# Nanobody variants against a Protocadherin-10 cadherin domain

The target was a cadherin domain of human Protocadherin-10.

Target sequence: QLHYTVQEEQEHGTFVGNIAEDLGLDITKLSARGFQTVPNSRTPYLDLNLETGVLYVNEKIDREQICKQSPSCVLHLEVFLENPLELFQVEIEVLDINDNPPSF

Starting nanobody, numbered sequentially along the chain: EVQLVESGGGLVQPGGSLTLSCAASGFISNIILDAWYRQAPGKKRELVAGVFGDGITRYMDSVKGRFTISRDNAKNSVYLQMNSLRAEDTAVYYCAALILIRPYGNEYYWGQGTLVTVSS

Folding the sequences together gives this model.
Amino acid sequence: QLHYTVQEEQEHGTFVGNIAEDLGLDITKLSARGFQTVPNSRTPYLDLNLETGVLYVNEKIDREQICKQSPSCVLHLEVFLENPLELFQVEIEVLDINDNPPSF
Amino acid sequence: EVQLVESGGGLVQPGGSLTLSCAASGFISNIILDAWYRQAPGKKRELVAGVFGDGITRYMDSVKGRFTISRDNAKNSVYLQMNSLRAEDTAVYYCAALILIRPYGNEYYWGQGTLVTVSS
């Protein structure tokens, strides 16, 4: 399972993480393994570059609208691969604009 | 809340067949994946077969041509037909459903498991 953070209200294209690198995947073989987000798990706020493995902001995230008064705000998506058949869960914590990213 | 109940496990000889069933109850919408996983003693749980919401199926290499996953929407049930069983197929089999819970993400629901033993 992968964990990333992103501040809310970031512009389109803001880097979130490199899923392919963090999973140790050979970028030259991503297409052959069908590297993609699972259909129907996709969110309008994040998008995945299938050639590079980079996860980035697609639409500005309004934490209040998505998570309302919840003390934590987490988006989920899944990444699917073949040869071998694998499914990985990805969590993305959405930070309040004044929050610091968590230390790992 | 979704509840999943597996059935159909048992003892079978090598080369034999079994059909596993997974009956779902509760409100079920926005299914991303219906799947069968298995776990042999001392090993990690592995994805055996899945059927996505669009009906496309995928299989792990070692079961291709021997196992078939299918879903009957009218019965809220998912099946795994297992043919030409081998000792290596011995495991507890779990059905799972990955369901989209907008906007906060996805949730896996798991059955309790059904034991398949392939032994002479």

All structures and changes in binding were computational predictions, and none was measured at the bench.

1. The first round tried Phe52Ile + Tyr108Arg. The nanobody's Phe52, in CDR2, lay against target Val38 and Phe80, and its Tyr108, in CDR3, against target Leu87 and Gln89. The pair was predicted to impair binding, so the start remained the running best. The variant could not be placed reliably, leaving the loss of aromatic packing as only a possible explanation.

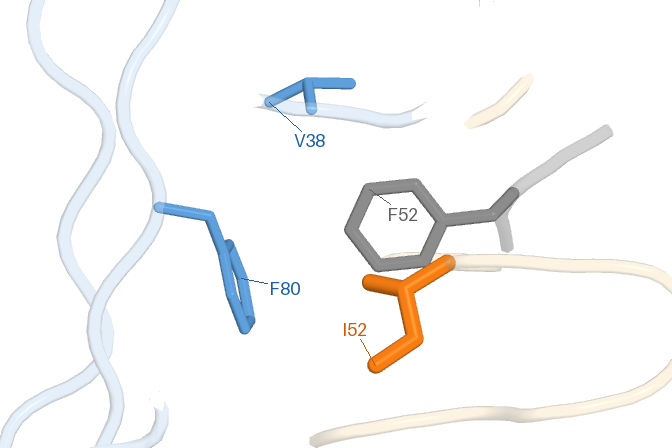
Phe52Ile laid onto the earlier design's pose, with the old side chain gray, the new one orange, and target Val38 and Phe80 blue. In every panel, a dashed line is a polar contact in that particular model; the text goes by what most predictions agree on, which may be fewer bonds.

2. Gly105Val changed a CDR3 glycine that just grazed target His76. It was expected to enhance affinity greatly and became the running best. The valine only brushed target Val74 and His76, but its neighbor Asn106 gained a backbone hydrogen bond to His76. Replacing the flexible glycine probably helped CDR3 settle alongside that target strand.

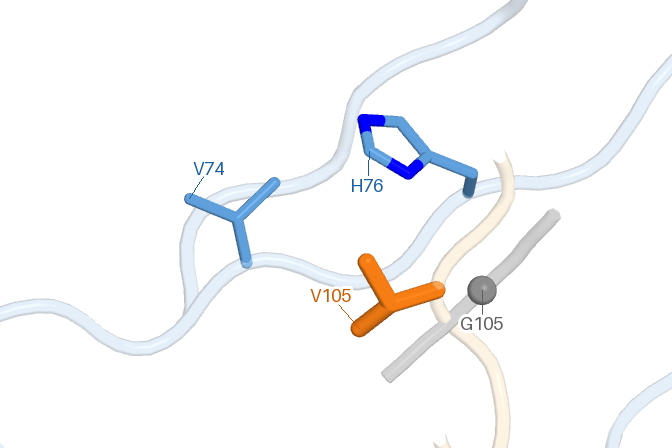
Gly105Val beside target Val74 and His76.

3. Leu100Arg + Tyr108Thr altered two CDR3 residues, a leucine in slight contact with target Asn40 and the tyrosine over target Leu87 and Gln89. Binding was predicted to improve, and both substitutions were carried forward. Arg100 lay against target Ser41 and hydrogen-bonded to its backbone, while Thr108 only skimmed Gln89. A long polar side chain plausibly suited the Ser41 loop, though neither substitution was tested alone.

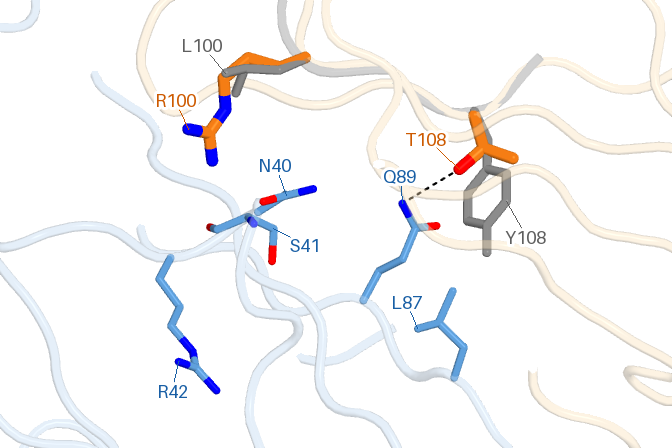
Leu100Arg + Tyr108Thr with target Asn40, Ser41, Arg42, Leu87 and Gln89.

4. Asp54Ser removed a charge from CDR2, where the aspartate made marginal contact with target Asn40. This was expected to hurt and was dropped. Serine made the same marginal contact, so the contacts did not explain the loss.

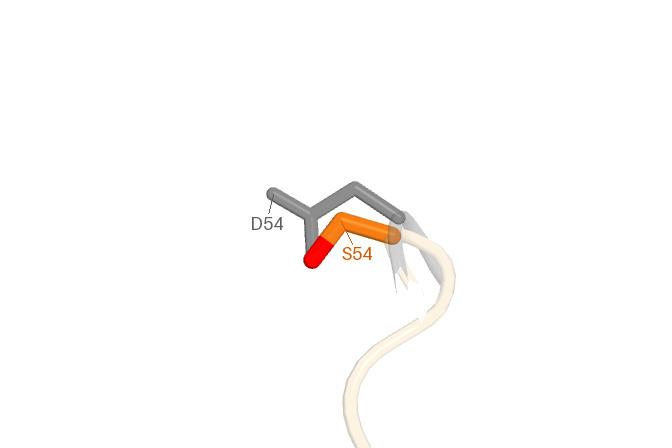
Asp54Ser, with no target residue close enough to be drawn.

5. Ile32Leu exchanged isomers in CDR1, where the isoleucine rested on target loop residues Asn40 and Ser41. Predicted affinity was essentially unchanged, and the running best stood. Leucine kept both contacts, which probably explained the tolerance. The nanobody's Phe52 and Arg58 gained packing against target Pro39 and Glu82, respectively, without evident benefit.

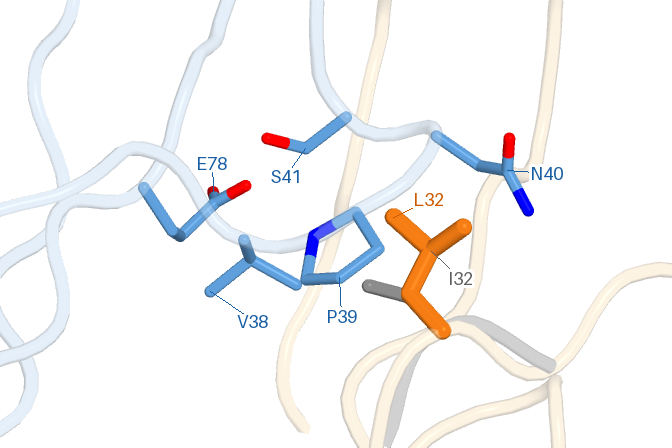
Ile32Leu with target Val38 through Ser41 and Glu78.

6. Ser29Asp put a charge on a CDR1 position that had no consistent contact with the target. It was expected neither to help nor to hurt and was not kept. The aspartate found no steady partner either, presumably because it lay outside the interface.

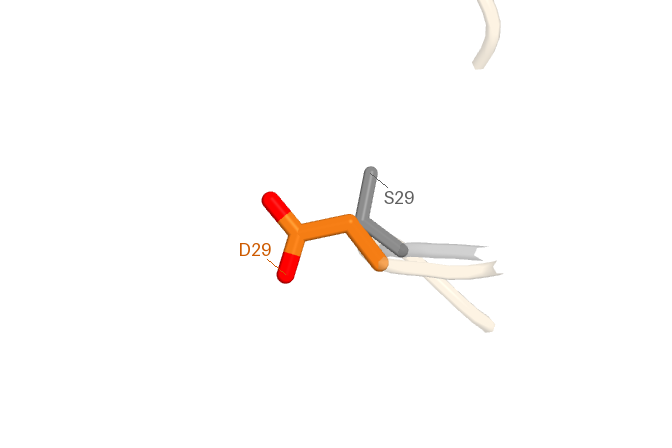
Ser29Asp, with no target residue near enough to show.

7. In Phe52Leu + Arg100Gln, the outgoing ring had covered target Val38 and Phe80, and the arginine had held the backbone of target Ser41. Binding was predicted to stay about the same, and neither substitution was retained. Leu52 kept only Phe80, and Gln100 had no stable contact. Unless the two changes offset each other, the arginine's hydrogen bond was dispensable.

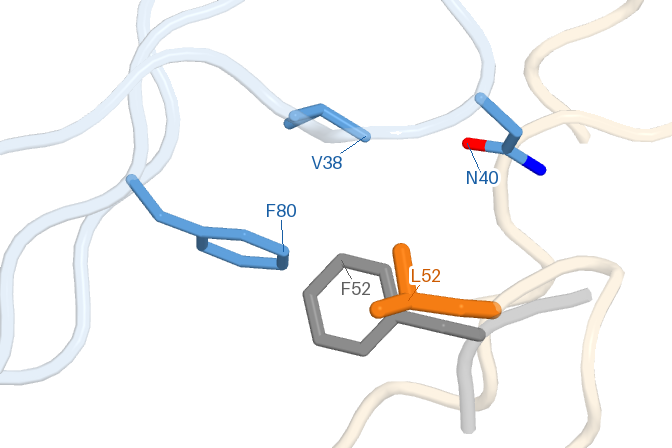
Phe52Leu with target Val38, Asn40 and Phe80.

8. Phe52Leu + Leu98Ala combined the same substitution over target Val38 and Phe80 with shortening of a CDR3 leucine that leaned on target Glu78. The pair was expected to reduce affinity sharply and was discarded. No dependable pose emerged. Since Leu52 had been tolerated in round 7, suspicion fell on the bulk lost at 98, although that change was not isolated.

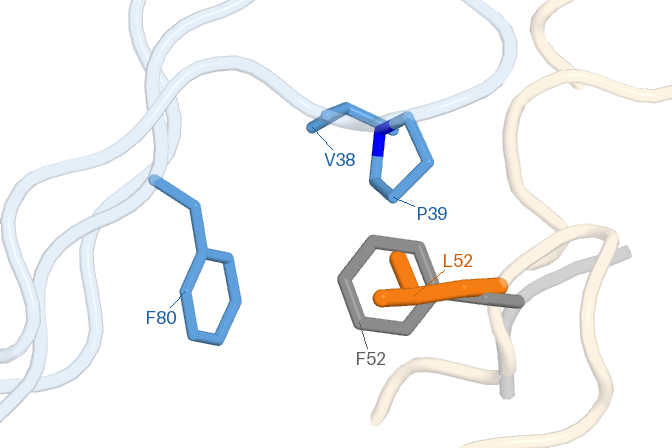
Phe52Leu with target Val38, Pro39 and Phe80.

9. Next came Ile32Tyr + Tyr104Val. Ile32 touched target Asn40 and Ser41. In the running best, CDR3's Tyr104 sat against target Thr43, Pro44, Tyr45 and Leu75 and made a main-chain hydrogen bond with His76. The variant was predicted to impair binding severely and was rejected. Val104 shifted to target Ile66, Cys67, Val74 and Leu75, while Tyr32 hydrogen-bonded to target Glu78 and Arg100 formed a salt bridge with it. Positions 104 and 106 both lost their backbone bonds to His76, suggesting a displaced CDR3 for which the new polar contacts could not compensate.

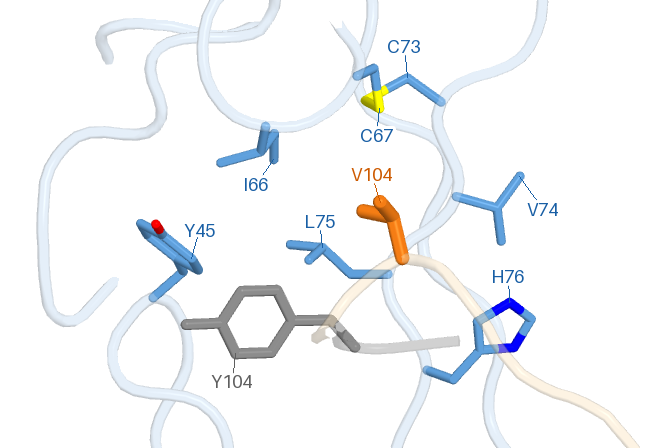
Tyr104Val with target residues including Tyr45, Ile66, Cys67, Val74, Leu75 and His76.

10. Phe52Tyr added a hydroxyl to the ring lying against target Val38 and Phe80. It was expected to reduce affinity, so phenylalanine stayed. Tyrosine kept Val38 but lost Phe80, and the nanobody's Asn106 lost its packing against target Glu78. The polar hydroxyl may have fitted poorly in this hydrophobic patch.

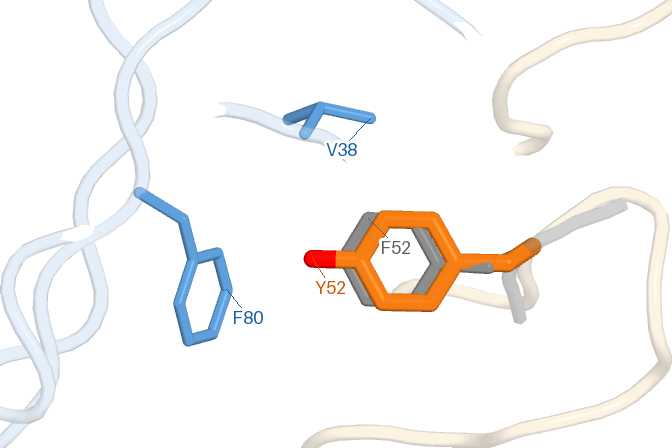
Phe52Tyr beside target Val38 and Phe80.

11. Leu33His replaced a CDR1 leucine in contact with target Leu87. This was expected to hurt badly and was set aside. Histidine turned to hydrogen-bond with target Glu78, while the nanobody's Asn106 lost its hold on that glutamate and Arg100 lost its bond to target Ser41. The histidine seemed to give up a hydrophobic contact only to compete for a partner CDR3 already used.

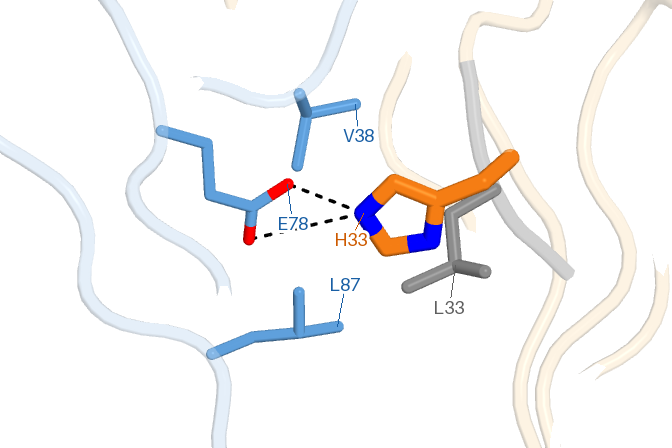
Leu33His with target Val38, Glu78 and Leu87.

12. Val105Ser + Asn106His changed neighbors in CDR3. The valine had brushed target Val74 and His76, and the asparagine had packed against and hydrogen-bonded to target His76 and Glu78. Little change in binding was predicted, and the running best stayed. His106 preserved those interactions and added target Ser41, although Arg100 lost its bond there. Ser105 only grazed His76, suggesting that position 105 did not need a hydrophobic side chain.

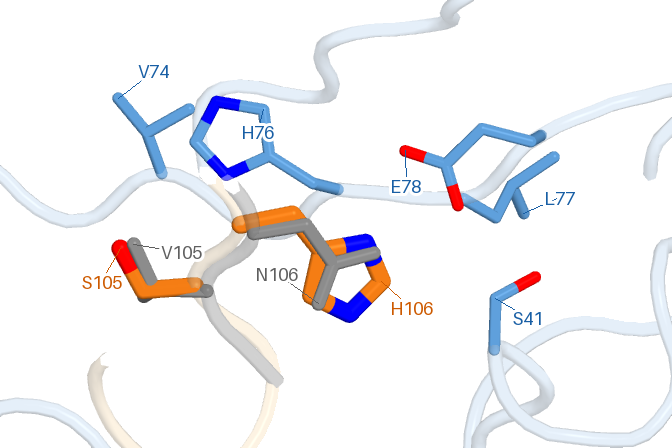
Val105Ser + Asn106His with target Ser41, Val74, His76, Leu77 and Glu78.

13. Leu33Val + Tyr59Ile shortened the leucine against target Leu87 and replaced a CDR2 tyrosine at the fringe of target Leu85. Together they were predicted to impair binding and were not kept. Val33 scarcely reached Leu87, Ile59 remained peripheral, and Asn106 lost its packing against target Glu78. Lost reach at 33 would agree with round 11, but a contribution from 59 could not be excluded.

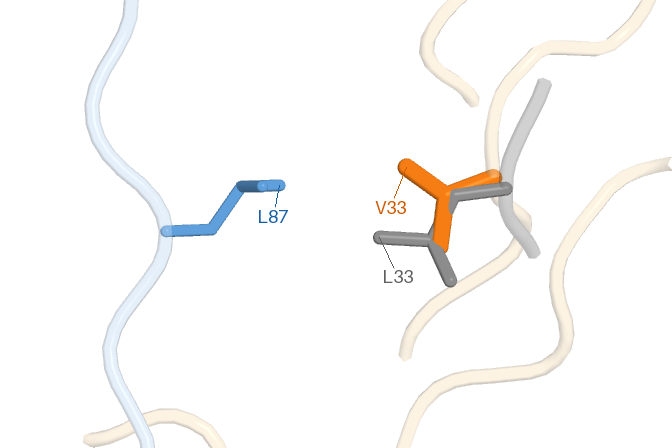
Leu33Val beside target Leu87.

14. Ile32Ser + Tyr104Gln replaced the isoleucine on target Asn40 and Ser41 and the tyrosine against target Thr43, Pro44, Tyr45 and Leu75. A large reduction in affinity was expected, and the pair was dropped. Ser32 kept only Asn40. Gln104 retained the main-chain bond with target His76 and hydrogen-bonded to Thr43, but lost Pro44 and Tyr45. Hydrogen bonds apparently could not replace the packing lost across the two sites.

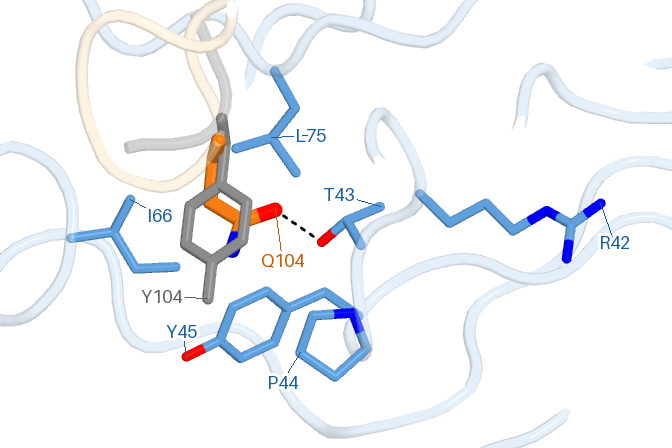
Tyr104Gln with target Arg42 through Tyr45, Ile66 and Leu75.

15. Val105Ile + Asn106Tyr enlarged both the valine near target Val74 and His76 and the asparagine bonded to target His76 and Glu78. The combination was expected to hurt severely and went no further. Its placement was too uncertain for contacts to be read. Histidine had been accommodated at 106, so the longer tyrosine may have run out of room, though Ile105 could also have contributed.

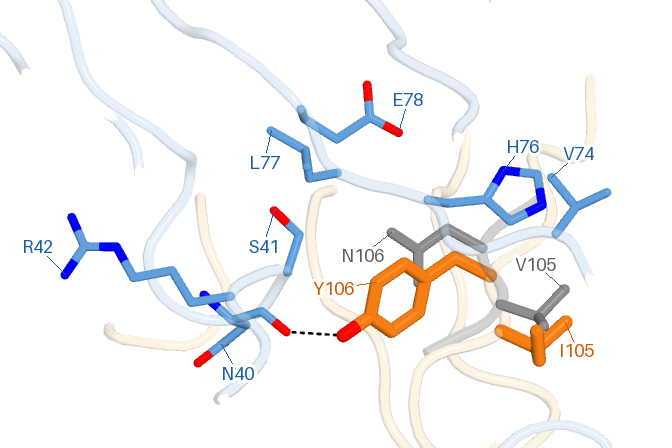
Val105Ile + Asn106Tyr with target residues including Ser41, Val74, His76 and Glu78.

16. Phe52Leu + Tyr104Leu removed two rings, one from target Val38 and Phe80, the other from target Thr43 through Tyr45 and Leu75. This was predicted to impair binding greatly, and both rings stayed. Leu52 kept Phe80, whereas Leu104 lay against target Ile66 and Leu75, and the backbone bonds from 104 and 106 to target His76 disappeared. Given round 7, losing Tyr104 was the likelier cause.

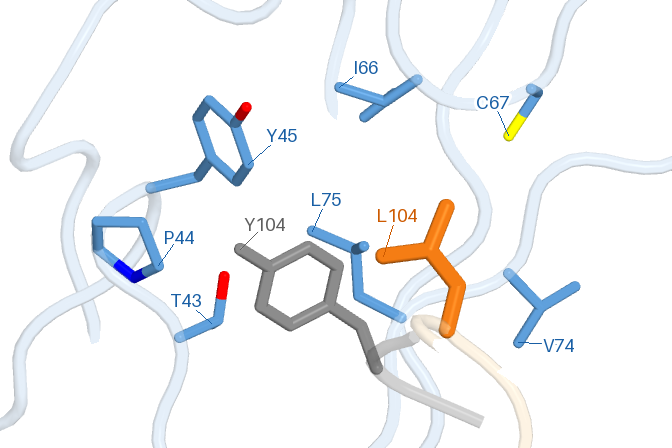
Tyr104Leu with target residues including Thr43, Pro44, Tyr45, Ile66 and Leu75.

17. Ile32Leu + Val105Thr revisited the isoleucine on target Asn40 and Ser41 and the valine skirting target Val74 and His76. Affinity was expected to hold about level, and the running best was unchanged. Both new residues kept their predecessors' contacts, and the extra packing of round 5 returned. Threonine, shaped like valine, probably supported the same loop conformation.

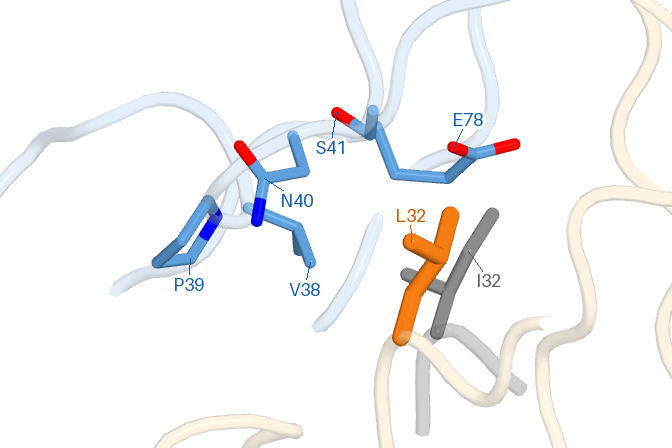
Ile32Leu beside target Val38, Pro39, Asn40, Ser41 and Glu78.

18. Ile32Leu + Thr108Ile paired the same substitution at target Asn40 and Ser41 with replacement of a threonine in light contact with target Gln89. The pair was expected to enhance affinity and became the running best. Leu32 kept its partners, and Ile108 lightly touched target Leu87 and Gln89. The nanobody's Leu33 and framework Leu47 gained packing against target Phe80, and Phe52 against Pro39. Because Ile32Leu alone had been neutral, the gain pointed to Ile108, perhaps through a closer seating of the hydrophobic surface.

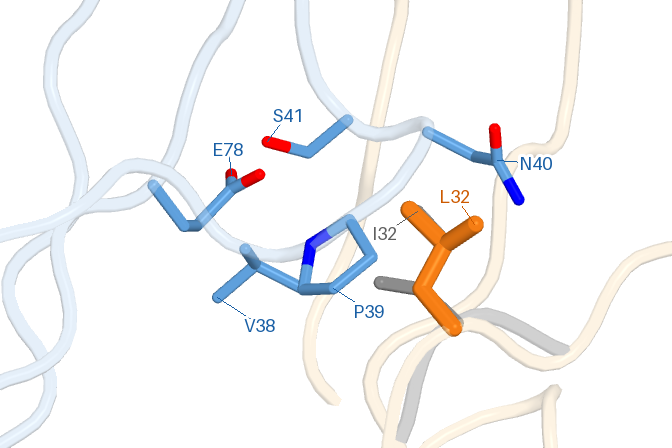
Ile32Leu with the target's Val38 through Ser41 and Glu78.

19. Phe52Val shrank the side chain that now spanned target Val38, Pro39 and Phe80. It was predicted to impair binding and was not adopted. Valine kept Pro39 and Phe80 but lost Val38, and the nanobody's Leu47, Arg58 and Leu98 lost packing against target Phe80, Glu82 and Val38, respectively. Valine was probably too short for a site where leucine had seemed adequate.

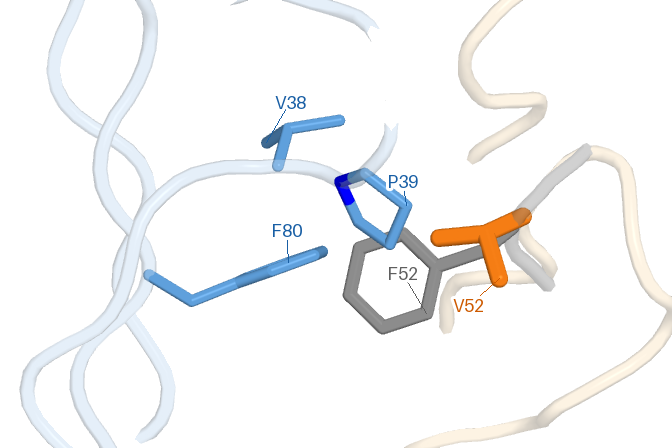
Phe52Val with target Val38, Pro39 and Phe80.

The best design overall came from round 18. It carried Ile32Leu + Leu100Arg + Gly105Val + Tyr108Ile relative to the start, had a confidently modelled interface, and was predicted to bind far better.

Final sequence: EVQLVESGGGLVQPGGSLTLSCAASGFISNILLDAWYRQAPGKKRELVAGVFGDGITRYMDSVKGRFTISRDNAKNSVYLQMNSLRAEDTAVYYCAALIRIRPYVNEIYWGQGTLVTVSS

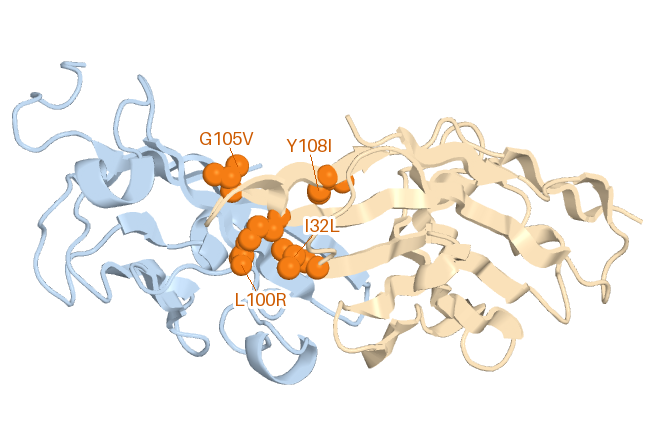
The whole final complex, with the target pale blue, the nanobody pale orange and the side chains that differ from the start as orange spheres.

The predictions favored a CDR3 laid along the target's His76 strand, held by backbone hydrogen bonds from nanobody positions 104 and 106. That arrangement went with tyrosine at 104, covering target Thr43 through Tyr45 and Leu75, and asparagine or histidine at 106, bonding to target Glu78. At 105, valine was much preferred to glycine, and serine and threonine also appeared acceptable.

Around target Val38, Phe80, Leu85 and Leu87, the predictions favored hydrophobic side chains with enough reach: the nanobody's Leu33, Leu47, Phe52 and Leu98, with isoleucine at 108 on the edge. Leucine or isoleucine at 32 suited target Asn40 and Ser41. Arg100 bonded to that loop's backbone but seemed replaceable, while Arg58, never varied, made a salt bridge with target Glu82.

The predictions argued against tyrosine or valine at nanobody position 52, histidine at 33 and, for no visible reason, serine at 54. On the less direct evidence of paired substitutions, they also disfavored removing the ring at 104, shortening Leu33 or Leu98, and placing tyrosine at 106.